A helical minibinder against glutathione S-transferase

The surface that the binder covered was a stretch of helix flanked by several loops, where acidic and basic side chains lay among aromatic rings and an exposed cysteine. It belonged to a glutathione S-transferase from Alphaproteobacteria. The binder, 65 residues long, met it mostly through its first helix, with some help from the second.

Target sequence: MRQLYHLPICPHSRLARLVLAEKNLDFKLITEKYWQERPDFIALNPAGTLPVLVESSGLVVSEVYPLIEYLEETYPSHTKLITGGPAVHVEVRKIIAWLREKFNQEVTQILLYERVLKRFYREGWADSKELRRATTNLNHHLTYFTYFLQERDWLASPYLSVADLYLAAHLSLIDFLGYMPWGKFQLIKNWYACIKSRPSFRPLLADHFSGITPPTNYSNLDF

Starting binder: MTEEEWQAYQLKENQWVHKAHIGFARKSETMTEEQKEKRIASIKRRFYKYAKEIGLTEEQAEAML

Computed backbone of the complex, before any changes:
């Protein structure tokens, strides 16, 4: 059976879980505490990052973007998540790149470091200035994405795509950590509620992680 | 999946998401009834535009919502 090395606190792993589920591809989760730098895991992926997919054939696919492209190319008879013509493909991949780089650096990784990783690295308490910087940046990014949702139900096209699943993966983690400003961004909230209600999303709503208690509404479809 | 099966699947997905947004508007605790009516009309117009692009009549699209 196909294996996915992951953590609940990894937004890229959350995307991989959503894509596999949306495509109805069976998989087994393997929890990997990447900060331990286990020799066997480093041998699989020298970058030491999550997710890592291992197919039943033994093929190892590292890095979230190669993983998404691999699944789309390899399973063309399953649900497509990058559809339409070249203009839509560009828009989807532009949003993927934005989320993987800019959003990740300015929001997600700041919150993860301050609220989670500092504990494992024993590097002190969360810095309130950094948390404020991340939430200020989050508001700017959500304003940006609201612009797309004024004219479309989905970020890149009339159809659900990897762009939507990736933003939802990031926002699901930010919500798990208690930092989502749902009340300020009604279009984002409505769009997220559609994704949150999908069967593919239910396992993410059941996630738990030692030392983190998500907000009560994290698992509720009426939030 | 054939092209026709794929288009039918996408139509069902599109119908579902527009019905969901209509429901969100109806449940809103912050909008007036006039704001809800305008919002729902806008959601319906977007669905009718999509439906027209794939070959449905407005009457067919109205029946789906």

Every structure here was computed, and every effect came from comparing predicted interfaces, with nothing measured. Each step made one substitution in the template, meaning the best design up to that point, and was judged against it.

Step 1. We began with V17N, in the binder's first helix, where the valine rested against the target's D153, W154 and C194. With V17N introduced, the predicted affinity for the target held about steady. The asparagine kept only the contact with W154, and the neighbouring binder residue W16 lost its own hold on that ring. The rest of this interface apparently could absorb those losses. The template stayed as it was.

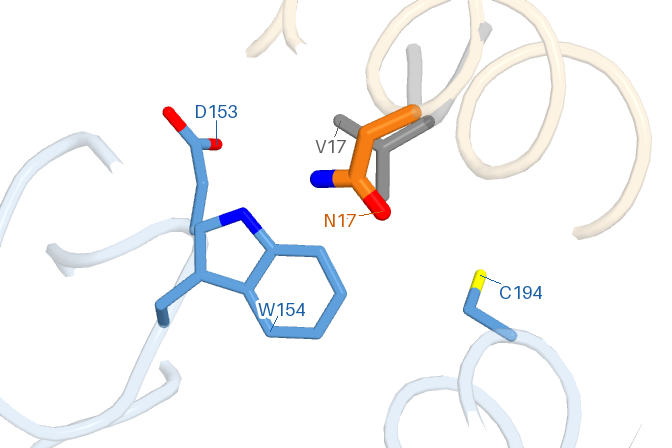
V17N beside target D153, W154 and C194, with the old side chain gray, the new one orange and target residues blue, as in all the close-ups. Throughout, dashed lines are the polar contacts of just the one model drawn; the description keeps to bonds found in a majority of the models.

Step 2. Next came M1Q, at the binder's amino-terminal end, where the methionine just grazed the target's S77. M1Q left the design a weaker binder in the prediction. The glutamine actually sat more fully against S77, so the contacts did not explain the decline, and methionine was kept.

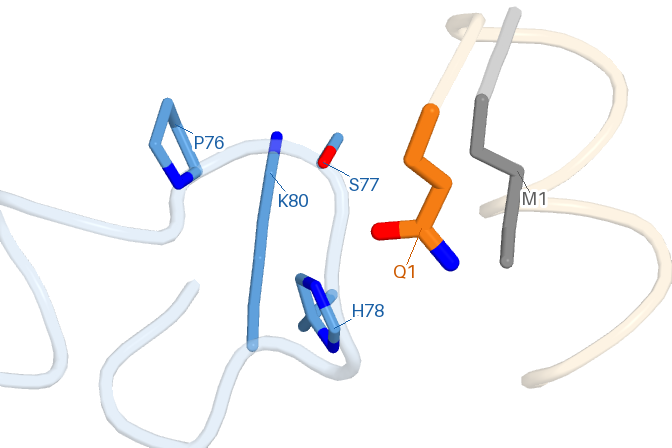
M1Q with target P76, S77, H78 and K80.

Step 3. E13A took a glutamate from the first helix, one that formed a salt bridge with the target's R198. Introducing E13A sharply lowered predicted binding, and the variant could no longer be placed on the target with any confidence. Alanine has neither the charge nor the reach to meet an arginine, which suggested that this ion pair helped fix the whole binder in position.

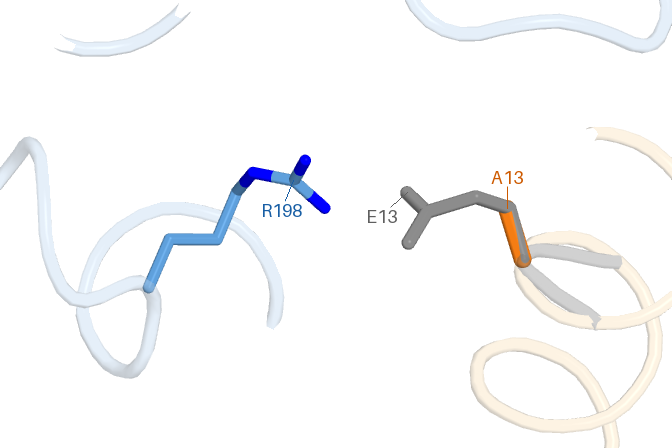
E13A, overlaid on the template's pose, with target R198.

Step 4. A20V enlarged a first-helix alanine that only brushed the target's C194. The A20V variant lost predicted affinity. The valine did press against C194, but the binder's F24, a turn further along, lost its contact with the same cysteine. The added bulk probably gained its place at the expense of a more useful neighbour.

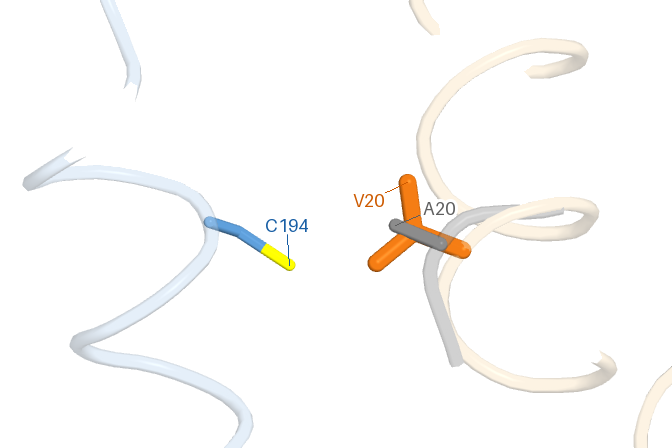
A20V with target C194.

Step 5. We returned to position 17 with V17A, trimming the valine that lay against the target's D153, W154 and C194. With V17A introduced, the computed affinity fell steeply, and no reliable bound arrangement emerged. Since asparagine had been tolerated on this same template, the likely problem was size: a lone methyl group may have left too much empty space in the middle of the interface.

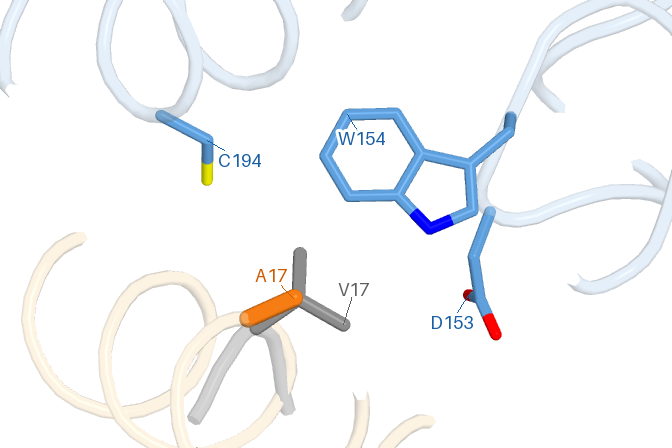
V17A with target D153, W154 and C194.

Step 6. H21R replaced a first-helix histidine that nestled among the target's D153, N190 and C194. H21R made for a much weaker binder in the model, with no trustworthy position on the target. An arginine might seem a natural partner for D153, but it is long and carries a broad charged tip, and this site may simply have had no room for it.

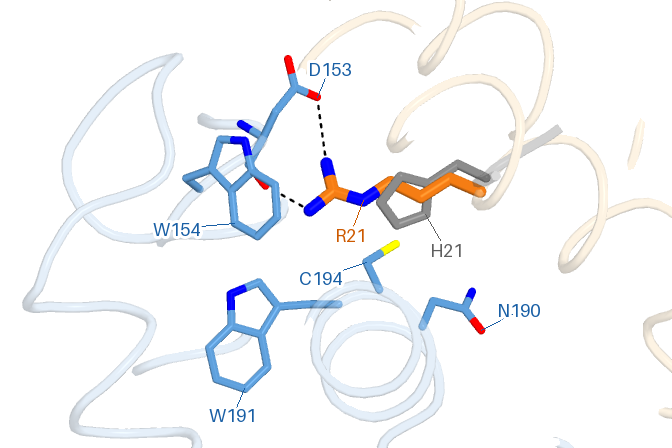
H21R with target D153, W154, N190, W191 and C194.

Step 7. H21N exchanged the same histidine, with its contacts to the target's D153, N190 and C194, for asparagine. Introducing H21N raised predicted binding. The asparagine gave up the ring's packing and made a hydrogen bond to D153. Taken with the arginine result, this suggested a site suited to a compact polar group, where a well-placed hydrogen bond was worth more than broader contact. This variant became the template.

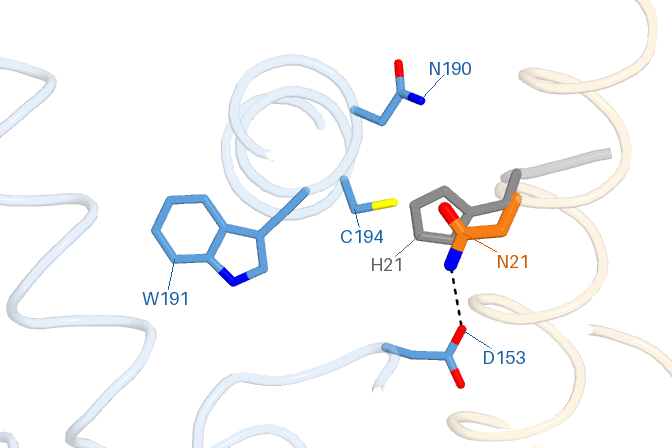
H21N with target D153, N190, W191 and C194.

Step 8. H18K changed another histidine, one turn earlier in the helix, which leaned on the target's D153 and was hydrogen-bonded to it. The H18K variant gained predicted affinity. The lysine still lay against D153 and now formed a salt bridge with it. Histidine is mostly uncharged near neutral pH, so lysine's full positive charge was probably the better match for the carboxylate. The template now carried both H21N and H18K.

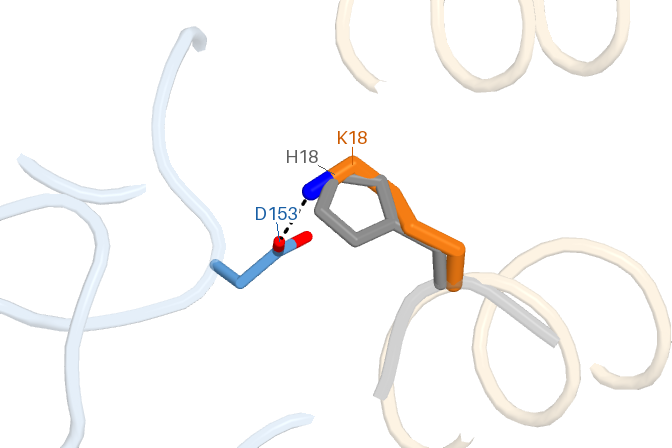
H18K with target D153.

Step 9. Y9G removed a tyrosine, early in the first helix, whose ring covered the target's T79. With Y9G introduced, the modelled affinity dropped. The glycine made no lasting contact with the target, and other binder residues shifted too: W6 lost T79 and picked up Y159, while W16 lost W154. The missing ring may have loosened this end of the interface, and glycine's poor fit to helices could have added to the cost.

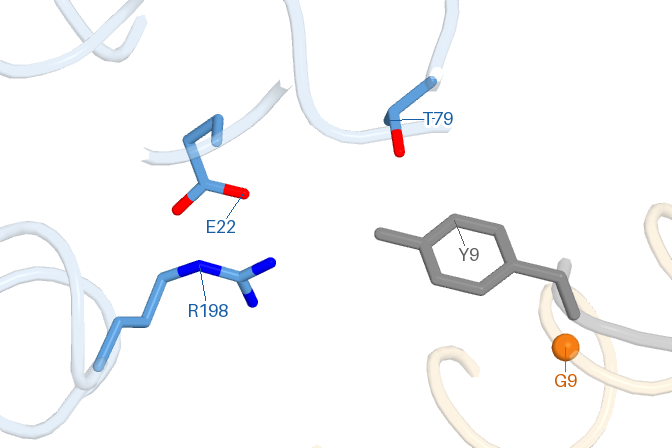
Y9G with target E22, T79 and R198.

Step 10. E13R reversed the charge of the binder glutamate that paired with the target's R198. E13R left a far weaker binder by prediction, one for which the model found no convincing placement. Two arginines facing each other would be expected to repel. Alanine had also been very costly here, though, so losing the salt bridge may have been enough by itself.

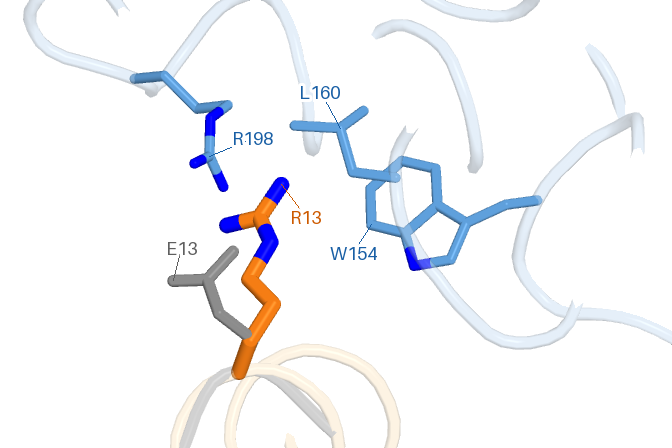
E13R, overlaid on the template's pose, with target W154, L160 and R198.

Step 11. Q10E swapped an amide for a carboxylate at a first-helix glutamine that lay along the target's Y159. Introducing Q10E lowered the computed binding. The glutamate, nearly identical in shape, kept the contact with Y159, so the contacts offered no explanation. One possibility was that a charged group paid more than a neutral one for giving up water beside the aromatic ring.

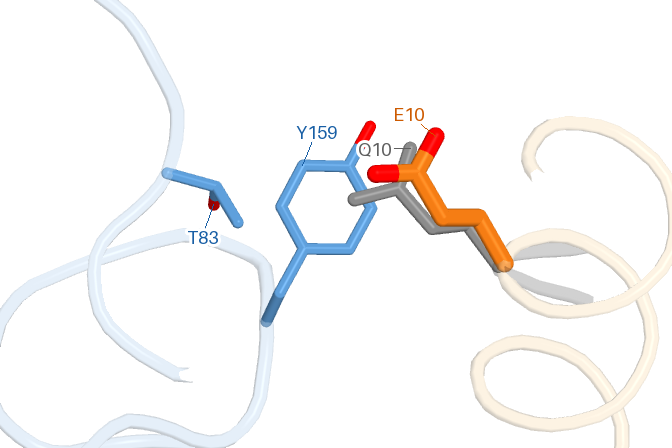
Q10E with target T83 and Y159.

Step 12. V17I added one carbon to the binder's valine, which in the current template touched the target's D153 and W154. The V17I variant roughly kept the template's predicted affinity. The isoleucine held both contacts and reached C194 as well. Elsewhere in the binder, W16 came against R198, while F24 lost A193. These gains and losses seemed to cancel, and valine stayed.

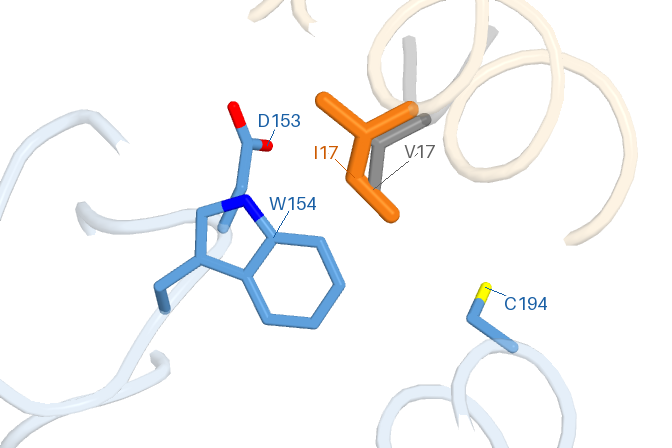
V17I with target D153, W154 and C194.

Step 13. K18M replaced the binder lysine that lay against the target's D153 and formed a salt bridge with it. With K18M introduced, the predicted affinity declined. The methionine found no stable partner on the target, and the binder's W16 lost W154, although its R46 gained a contact with R152. Methionine is about as long and flexible as lysine, so the comparison pointed to the charged tip as the useful part.

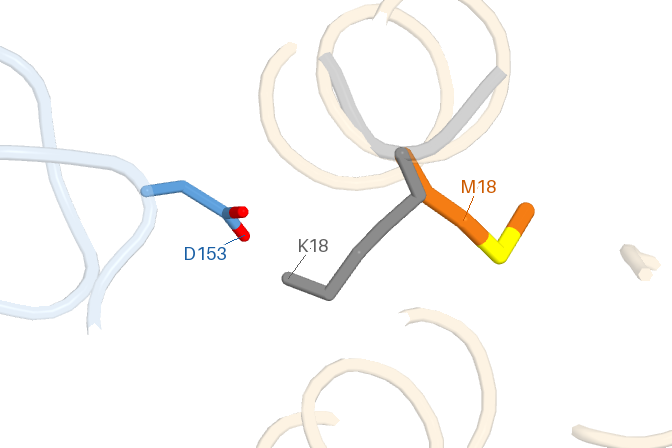
K18M with target D153.

Step 14. F24T put a small polar residue in place of the first-helix phenylalanine that spread across the target's N190, A193 and C194. F24T left the design a much weaker binder in the calculation. The threonine made only glancing contact with N190, and in the binder's second helix R46 lost a contact with E151. Those three target residues formed a shallow patch on one face of a helix, and threonine was probably too short to cover it.

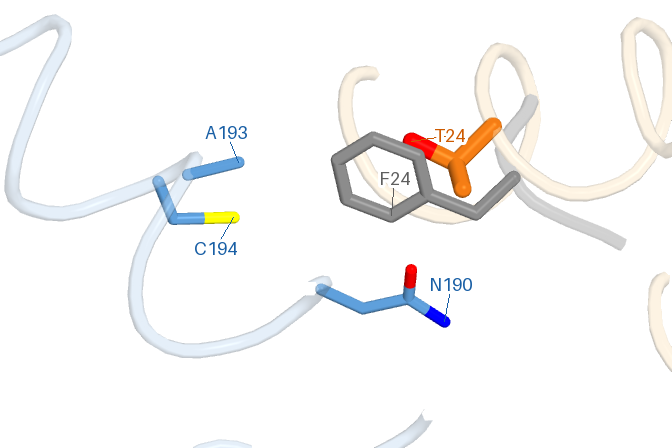
F24T with target N190, A193 and C194.

Step 15. V17A came up again, now on the template carrying K18 and N21, where the valine sat against the target's D153 and W154. Introducing V17A cut predicted binding heavily. This time the alanine was still modelled in contact with both residues, so the contacts alone did not account for the result. It did agree with step 5 that this position seemed to need more volume than alanine offered.

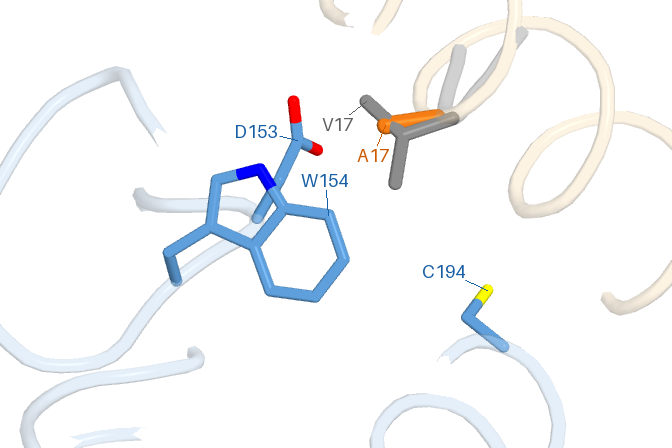
V17A with target D153, W154 and C194.

Step 16. F24L exchanged the binder's aromatic ring over the target's N190, A193 and C194 for a branched aliphatic side chain. The F24L variant lost predicted affinity, though less than the threonine variant had. The leucine reached only N190, and a new contact between the binder's W16 and the target's R198 did not make up the difference. The order of phenylalanine, leucine and threonine suggested that this patch rewarded a broad nonpolar surface.

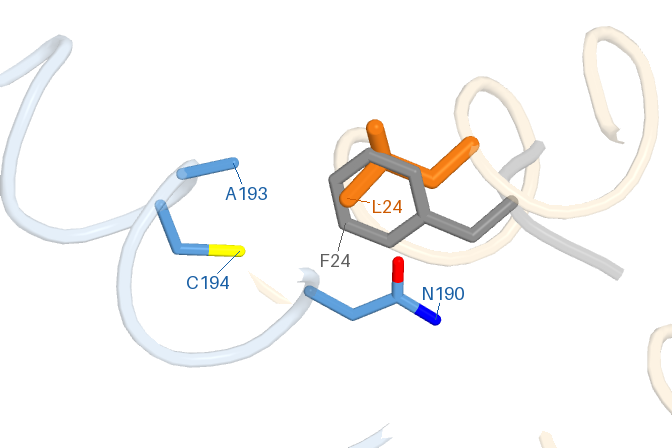
F24L with target N190, A193 and C194.

Step 17. M1D placed an acid at the binder's first position, where the methionine in this template shared a backbone-to-backbone hydrogen bond with the target's S77. With M1D introduced, the computed affinity went down. The aspartate had no persistent contact with the target. A backbone bond needs no particular side chain, so the effect was presumably indirect: given that glutamine had also done worse, a nonpolar residue may have helped this end of the chain settle.

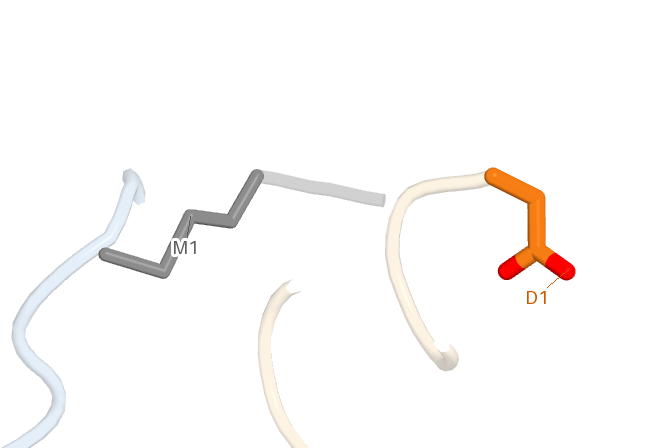
M1D, with the earlier binder overlaid on the new pose and no target residue near enough to draw.

Step 18. V17N was repeated on the current template, replacing the valine that touched the target's D153 and W154. Here V17N left a far weaker binder in the prediction. As in step 1, the asparagine touched only W154, and the binder's W16 lost that ring. Now, however, the binder's W6 also lost T83, and its N21 lost the hydrogen bond to D153. The interface built around N21 may have depended more on valine for support, although the template differed from the start at both 18 and 21, and no variant separated their roles in this sensitivity. A substitution tolerated in one setting had proved costly in another.

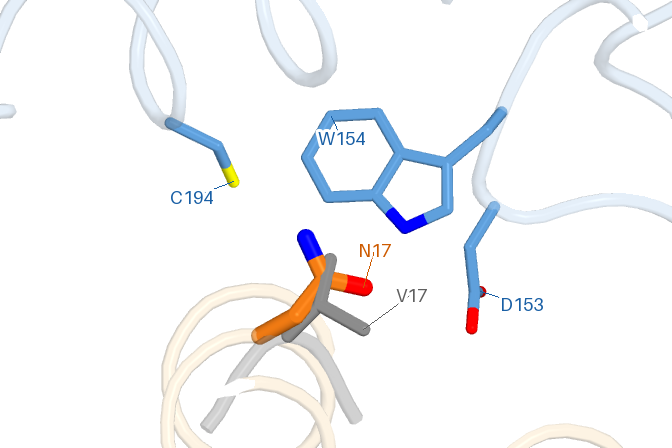
V17N with target D153, W154 and C194.

The best design overall was the one from step 8, carrying H21N and H18K. It was predicted to bind far better than the starting design, and its interface was modelled with confidence.

Final binder: MTEEEWQAYQLKENQWVKKANIGFARKSETMTEEQKEKRIASIKRRFYKYAKEIGLTEEQAEAML

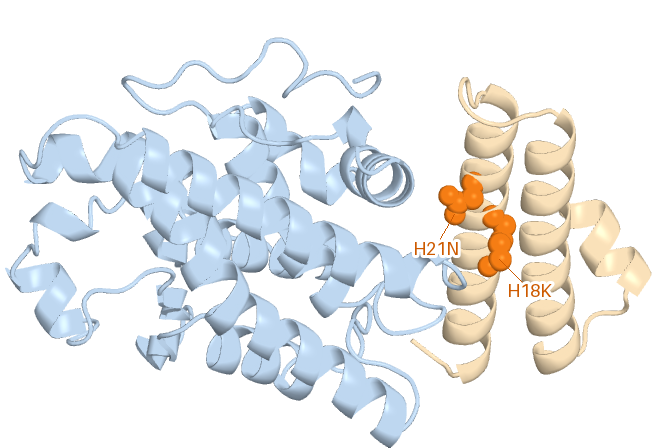
The whole final complex, with the target pale blue, the binder pale orange and the side chains that differ from the start as orange spheres.

What, then, did this target want? The predictions favored matched partners for two of its charged residues. Target D153 was best served by a lysine at binder position 18 and a compact hydrogen-bonding asparagine at 21, alongside the salt bridge from the binder's R46. Target R198 called for the glutamate at 13.

Around those polar contacts, the predictions favored well-fitted packing: valine or isoleucine at 17 against the target's W154 and D153, a phenylalanine at 24 across N190, A193 and C194, and a small alanine at 20 to leave that ring room. Toward the binder's amino terminus they preferred tyrosine at 9 over T79, neutral glutamine at 10 beside Y159, and methionine at 1. The binder's W6, W16 and Y50 also lined the interface, but were never varied.

The changes to avoid, by these predictions, were above all removing or reversing the charge at 13, putting arginine at 21, shrinking 17 or 24, and making 17 polar once K18 and N21 were in place. An uncharged methionine at 18, glycine at 9, an acid at 10, extra bulk at 20 and a polar residue at 1 each carried a smaller but clear predicted cost.